# Fitting a minibinder to a bacterial inner membrane protein

A tryptophan sits in the middle of this binding site, surrounded by mostly hydrophobic helical surface, with several arginines off to one end. It belongs to the target, an inner membrane protein from Alphaproteobacteria, and the sequence used here may be just one domain of that protein.

Target sequence: MMTQIRNVLEIFGIVFLRFRYLARIWNVWLVGVNMGCLYFIQHVEAQVVLATTLIAVVGQGVIYNRIGFTRLLGITHIMWVPMFVWMGTRLEAIAAQPELATWLAVLLATNIGSMIIDATDVRRYFRGERAPHYAW

Starting minibinder, 67 residues: PSYMERVMESLLDLYAEDNADADPDDDFENTTMLATFAVAAAIRSDGVGAAPSVLRRFLERVAERRQ

The two are predicted to dock like this:
């Protein structure tokens, strides 16, 4: 339990304190947009975003504990795929709520960009770039 | 210049700084970050329909900075 919390804190420490400026700004944006679920939490779509994010954070802690801060961490974001597929079945309900629809559109664009980056990182990991990039 | 244009120029400057010693995969990831910022901002301000033109313009600017 405490090891998992420490791992998550170390991951966020690297993301916000060790990354180069562009990647750091990107991660602030990514985290901020996904945390928009707290503002919209009365909507089921936001509840699903929160649950998916928590599952991804737990997964990242597990991977970090075994192999450190590697390019494989991005694989946990594959959970966004079923989330967005499900949201595709709810487009009429989402469109009825303009503020929610705007947030979810921004979220989709942001998380697609993140998944493209993650796919690149995972490919690099399996091609041989497997060493941790950062350590405390 | 509009607020948005100033933000875009600042992001392009950071891209150039961070990309100075980047390999092609790092360049791809940095470009994706910038493209996503541009698309997200366009959706927020102008709706989803603005995204293709904003994306194209932003990628043209990135290519200019890459040269």
């Amino acid at each position: 339990m405490m090891t998992q919390i420490r791992n998550v804190l170390e991951i966020f420490g690297i993301v916000f304190l060790r990354f180069r400026y562009l990647a750091r700004i990107w991660n602030v944006w990514l985290v901020g947009v996904n945390m928009g679920c707290l503002y919209f939490i009365q909507h089921v779509e936001a509840q699903v975003v929160l649950a998916t994010t928590l599952i991804a954070v737990v997964g990242q802690g597990v991977i970090y504990n075994r192999i450190g801060f590697t390019r494989l961490l991005g694989i946990t974001h594959i959970m966004w795929v079923p989330m967005f597929v499900w949201m595709g079945t709810r487009l009429e309900a989402i469109a009825a709520q303009p503020e929610l629809a705007t947030w979810l559109a921004v979220l989709l664009a942001t998380n697609i960009g993140s998944m493209i980056i993650d796919a690149t990182d995972v490919r690099r990991y399996f091609r041989g770039e497997r060493a941790p990039h950062y350590a405390w | 210049p509009s607020y948005m244009e100033r933000v875009m120029e600042s992001l392009l400057d950071l891209y150039a700084e961070d990309n100075a010693d980047a390999d092609p995969d790092d360049d791809f990831e940095n470009t994706t970050m910038l493209a996503t910022f541009a698309v997200a901002a366009a959706i927020r301000s102008d709706g989803v329909g603005a995204a293709p033109s904003v994306l194209r313009r932003f990628l043209e600017r990135v290519a200019e900075r890459r040269q």

All structures and outcomes here were computed, so each verdict reflects a predicted interface and not an experiment.

That tryptophan is target W26. In the starting model, the binder's second helix lay across it with M33, T36 and F37. Binder F28 and T32 rested around target I116, and binder I43 reached target A105 and V106. Acidic binder residues in and just before that helix faced target R20, R123 and R124.

Each candidate was made from the current lead, initially the starting design, and compared with it. Replacements always refer to the binder.

## F28→M + E29→R + F37→Y + I43→K

Predicted binding was reduced by these four replacements. No reliable pose emerged, so only the old contacts offer clues. Binder E29 had formed a salt bridge with target R124, which an arginine might repel. F37 had lain against target I25, W26 and W29, and I43 against target A105 and V106. Adding a hydroxyl and a charge to those greasy patches could also have been costly.

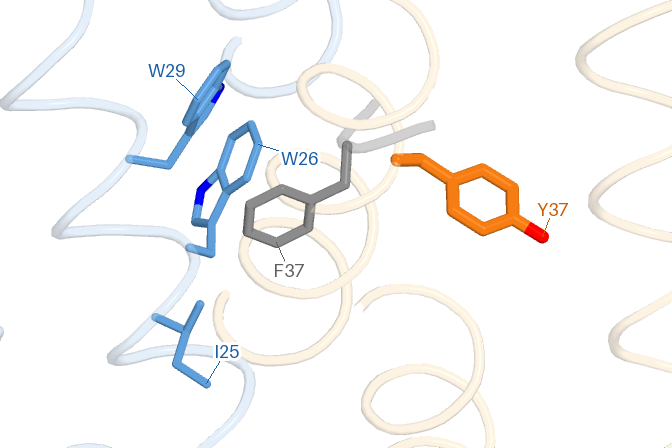
F37→Y laid onto the earlier pose, with the old side chain in gray, the new one in orange, and target I25, W26 and W29 in blue. Each close-up shows one of several predicted models, with close polar atoms joined by dashes; the text counts only contacts that most of the models share.

## F28→L + E29→A

This pair left predicted binding about the same and was not kept. Binder F28 had packed against target I116 and T120, whereas leucine only grazed T120. Alanine at 29 still touched target I117, but lost both the salt bridge to target R124 and an unfavorable approach to target D121. Those electrostatic changes may have offset each other.

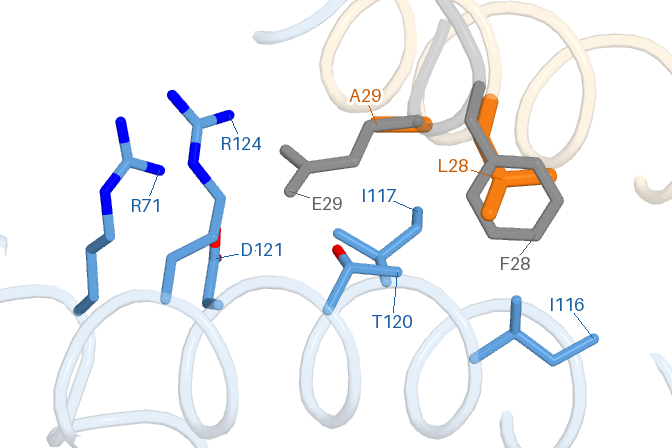
E29→A and F28→L near target I116, I117, T120, D121 and R124.

## E29→D + I43→A

Computed binding went down with these two shorter side chains, and the binder could not be placed with confidence. Aspartate keeps the charge of E29 but has less reach toward target R124, while alanine would cover less of target A105 and V106. Since position 29 had just tolerated alanine, I suspect the loss of I43, although it was never changed alone.

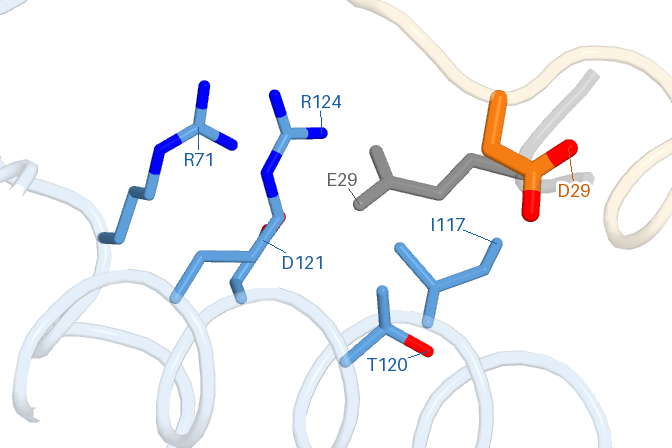
E29→D beside target I117, T120, D121 and R124.

## E17→Q + F28→I + L34→H + T36→Q

This combination was predicted to destabilize the complex. Binder L34 had rested on target L22, and T36 had fitted among target W26, T110 and G113. Histidine brings polarity to the first spot, and glutamine may be too long for the second. The aromatic ring at 28 was also removed, while E17 had only brushed target R20. Without a dependable new pose, the cause stayed open.

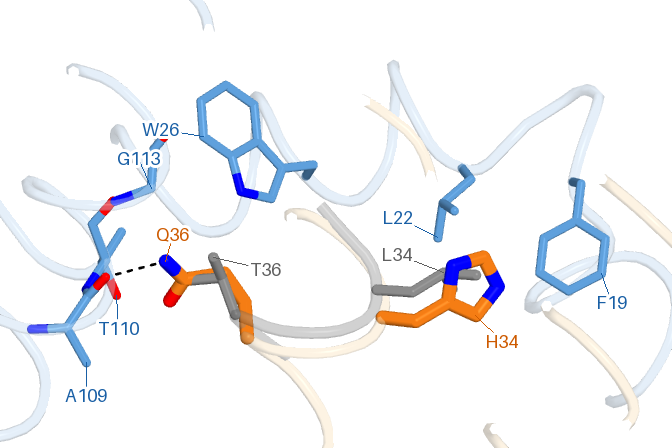
T36→Q and L34→H with target L22, W26, T110 and G113.

## Y15→F + D26→E + M33→W + T36→Q

The modelled interface deteriorated with this set, and its geometry was uncertain. Binder M33 had nestled among target L22, A23, W26 and I117, where a rigid indole might fit less easily than flexible methionine. Glutamine at 36 could have added crowding near target W26. Of the other two positions, Y15 had made little contact and D26 had paired with target R124.

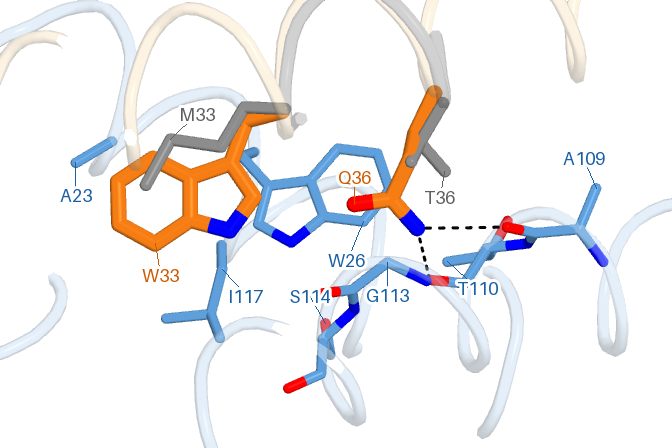
T36→Q and M33→W among target A23, W26, T110, G113 and I117.

## L14→S + E17→D + D25→P + D26→G

Computed binding held roughly steady, so the current lead stayed. The pose, however, shifted. Binder positions 25 and 26 gave up their salt bridges, and the new proline settled on target A23. Position 14 exchanged packing on target Y21 for a backbone hydrogen bond to target R20, while D17 made no lasting contact.

Elsewhere, binder D18 lost its hydrogen bonds and D21 its salt bridge, but S10 and L11 gained packing on target W136 and L17, respectively. The new contacts may have compensated for the old.

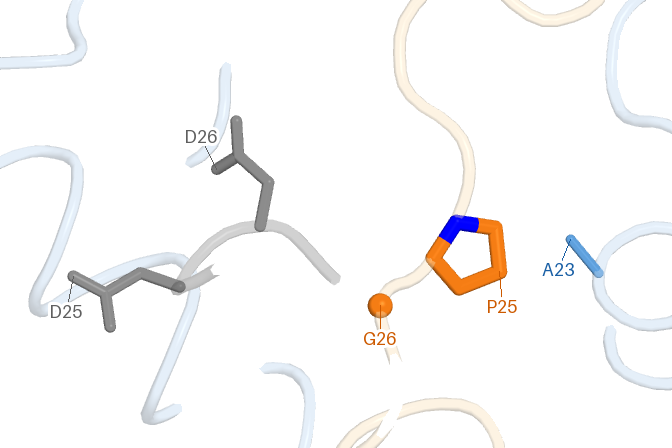
D25→P and D26→G near target A23, with the old binder laid onto the new pose.

## L14→K + E17→L + D18→P + M33→F

Here predicted binding fell, and no convincing pose was found. Binder D18 had hydrogen-bonded to target R20 and the backbone of target L22. Proline removes the carboxylate and can distort a helix. Lysine also put a charge where L14 had met target Y21, and phenylalanine stiffened position 33 beside target W26. Any of these could have contributed.

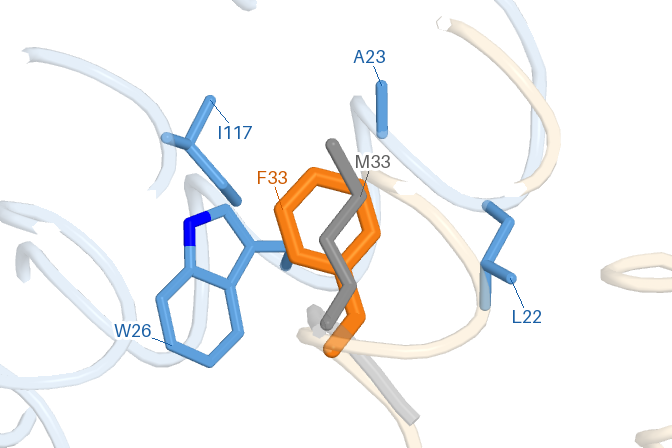
M33→F among target L22, A23, W26 and I117.

## E29→Q

On its own, this replacement left predicted binding essentially unchanged and was not adopted. Glutamine preserved the packing on target I117 and T120, and made hydrogen bonds to target D121, R124 and the I117 backbone. Glutamate had been attracted to R124 but had sat near the like charge of D121, so its charge probably offered little net benefit.

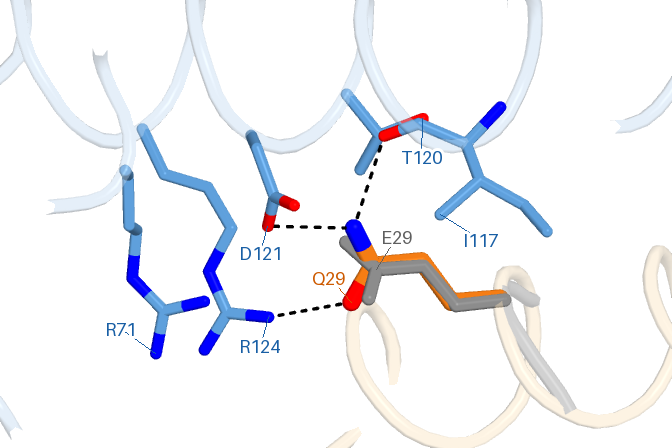
E29→Q with target I117, T120, D121 and R124.

## D21→E

Lengthening this loop residue made no clear difference to computed binding, and aspartate stayed. The glutamate lost the salt bridge to target R20, but binder D18 formed one instead, giving up its backbone hydrogen bond to that arginine. One nearby acid apparently could stand in for another.

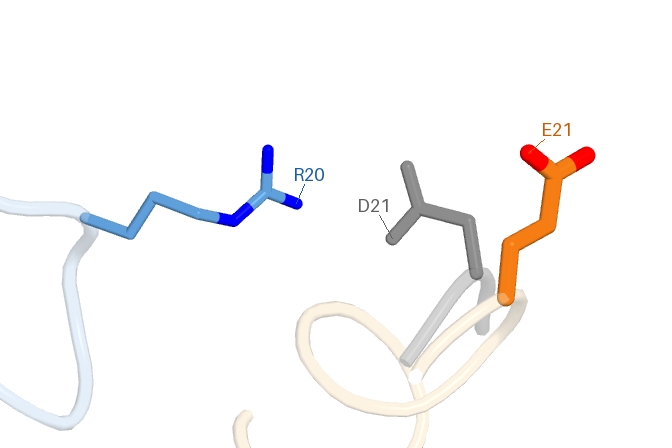
D21→E and target R20.

## D21→G + D25→E

The modelled interface was about as good as before, leaving the current lead in place. Glycine dropped the salt bridge to target R20. Glutamate at 25 kept the bridges to target R123 and R124 and added one to R127, though it remained near negatively charged target E129. Redistributing these salt bridges brought no evident gain.

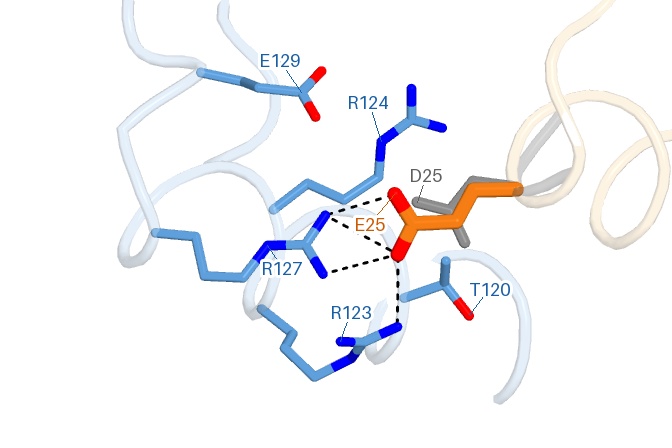
D25→E near target R123, R124, R127 and E129.

## D25→E + F37→W

Predicted binding was greatly improved, and this candidate became the current lead. Tryptophan at 37 retained the contacts with target I25, W26 and W29 and extended to target L22. Glutamate at 25 now paired only with target R124. Binder N30 gained a hydrogen bond to target R20, while binder D21 and D23 lost their salt bridges.

A broader ring covering more hydrophobic surface is an appealing explanation, especially as D25→E had made little difference alongside D21→G. Still, F37→W was never tried alone, so the gain belongs to the pair.

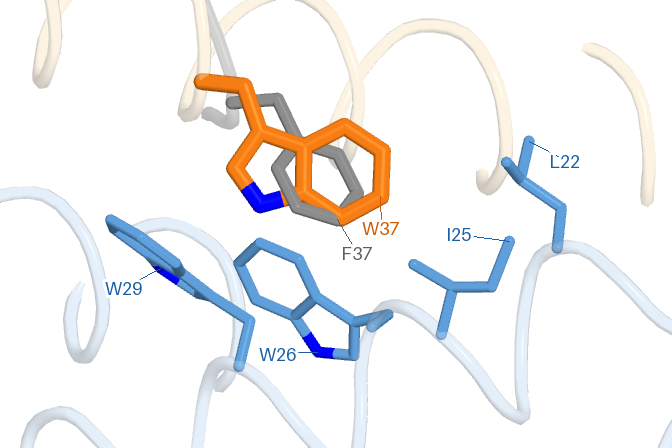
F37→W against target L22, I25, W26 and W29.

## D18→V + T36→K

Computed binding dropped sharply, with no trustworthy pose to inspect. In the current lead, binder D18 only skimmed target Y21 and L22, whereas T36 packed against target W26 and T110. Forcing a long, charged lysine into that uncharged spot seems the likelier problem, although valine could also have weakened the binder's first helix.

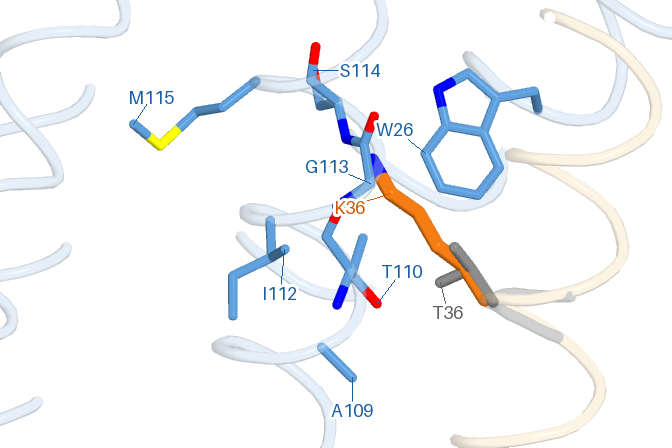
T36→K laid onto the earlier pose, near target W26, A109, T110 and G113.

## E25→P + D26→G + T32→Y + M33→H

These replacements were predicted to destabilize the complex severely, and the binder's placement was unresolved. Binder T32 had sat against target G113, I116 and I117. Glycine lets a neighboring helix approach closely, which may leave no room for tyrosine. Histidine also made the hydrophobic contact at 33 more polar. Proline and glycine removed acids that had paired with target R124 and R20, though both had been tolerated in an earlier background.

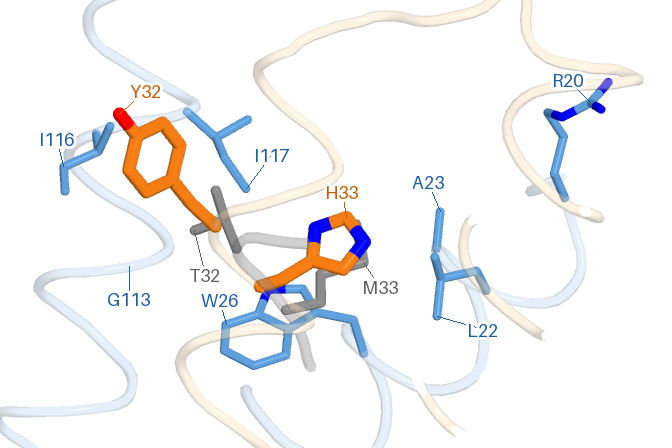
M33→H and T32→Y with target L22, W26, G113, I116 and I117.

## R44→I

This single replacement was predicted to stabilize the complex and was carried forward. Arginine had made only glancing contact with target T102, while isoleucine packed onto target V106, beside binder I43. The benefit could reflect the added hydrophobic contact, the removal of a bulky positive residue from an uncharged patch, or both.

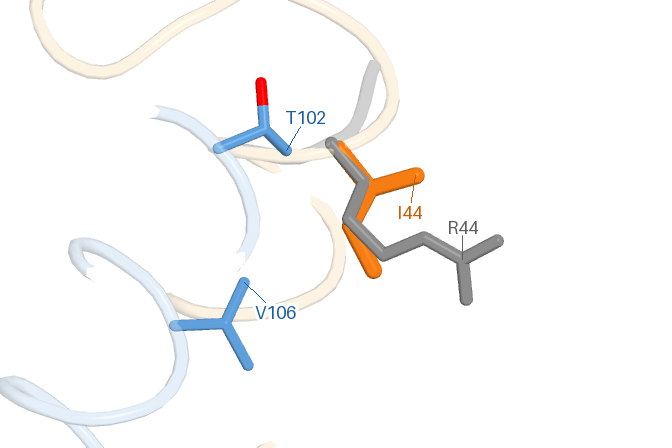
R44→I beside target T102 and V106.

## F28→W + L34→Q

The modelled interface deteriorated badly with this pair. Despite its size, tryptophan at 28 scarcely reached target I116 and T120, where phenylalanine had packed. Glutamine at 34 likewise kept only a trace of leucine's contact with target L22. A new salt bridge between binder D18 and target R20 apparently could not make up for the loosened packing.

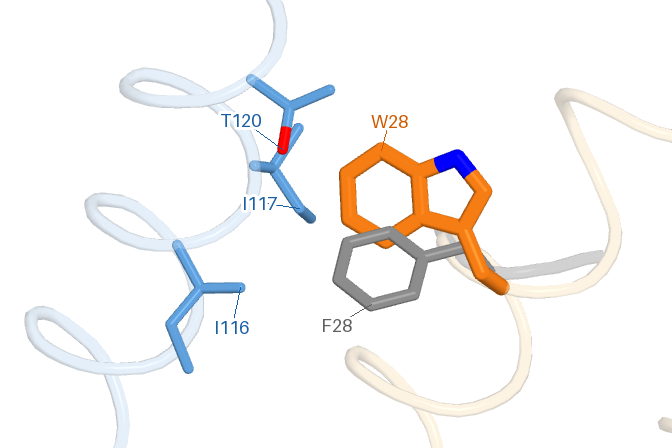
F28→W near target I116, I117 and T120.

## E25→Q + I44→E

Predicted binding hardly moved, and neither replacement was kept. In the current lead, binder E25 bridged to target R71 and R124 but lay close to target D121. Glutamine traded all of that for a hydrogen bond to target T120.

Glutamate at 44 lost the packing on target V106 and merely brushed target T102. Unless the two replacements cancelled out, this suggests that R44→I had helped more by removing arginine than by adding isoleucine.

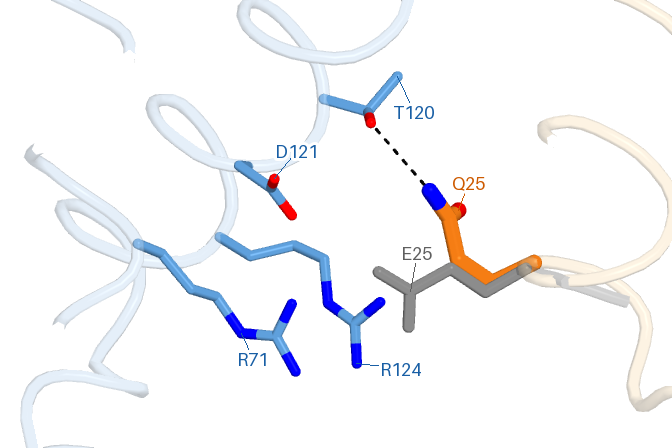
E25→Q among target R71, T120, D121 and R124.

## D18→S + D23→S + D26→E + R57→E

Computed binding went up, and all four replacements entered the current lead. The contacts did not explain why. Position 18 stayed at the fringe of target L22, and positions 23 and 57 had no persistent target contact before or after. Glutamate at 26 still lay against target R20 but lacked aspartate's salt bridge. An effect on the binder's own fold or charge distribution is possible.

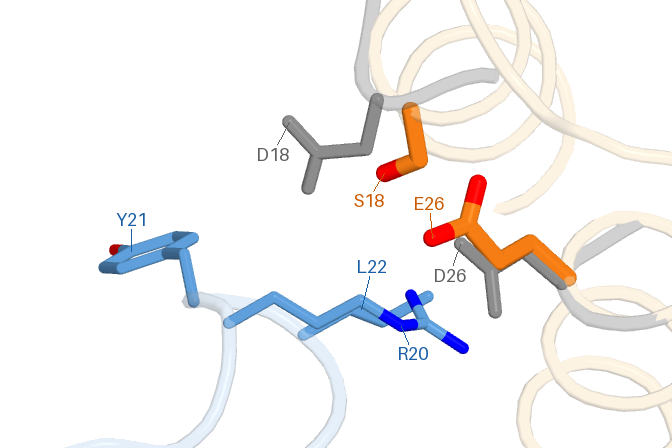
D26→E and D18→S near target R20, Y21 and L22.

## L14→H + I43→K

Predicted binding was much reduced, and the model gave no well-defined pose. Binder L14 had packed on target L22, and I43 on target A105 and V106, so both replacements put polar groups against hydrophobic surface. Every candidate that altered I43 fared worse, though always with other replacements present.

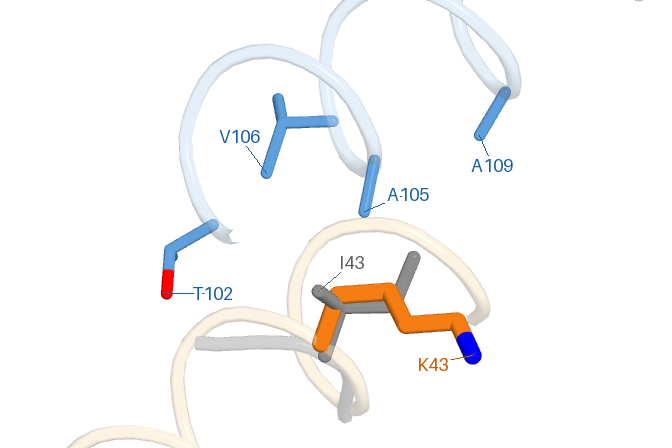
I43→K beside target T102, A105, V106 and A109.

## The resulting design

The best design overall carried D18→S + D23→S + D25→E + D26→E + F37→W + R44→I + R57→E. Its predicted binding was far better than that of the starting design, and its interface was modelled with confidence.

Final sequence: PSYMERVMESLLDLYAESNADASPEEDFENTTMLATWAVAAAIISDGVGAAPSVLREFLERVAERRQ

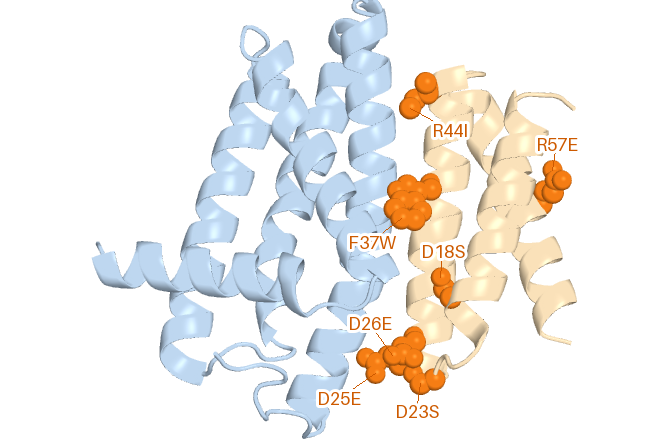
The whole final complex, with the target in pale blue, the binder in pale orange, and side chains that differ from the start as orange spheres.

## What this target wants from a binder

The predictions favored a helix with a closely fitting, largely hydrophobic face. The largest gain came with tryptophan at binder position 37, spanning target L22, I25, W26 and W29, together with glutamate at 25. Around that tryptophan, the favored designs kept flexible M33, small T32, T36 and A40, and hydrophobic L34 and I43. Phenylalanine suited position 28, where leucine was also tolerated. At 44, isoleucine was preferred to arginine, although a hydrophobic residue did not appear essential.

The predictions were more permissive near the target's arginines. Binder positions 21, 25, 26 and 29 each accepted an uncharged residue in at least one candidate, and individual salt bridges were a poor guide to the outcome.

They argued against large side chains at binder positions 32 and 36, rings at 33, polar residues at 34, and lysine or alanine at 43. All of those warnings came from combined replacements, so they are firmer as a pattern than individually: keep the packing face snug and uncharged, and explore around its polar edge.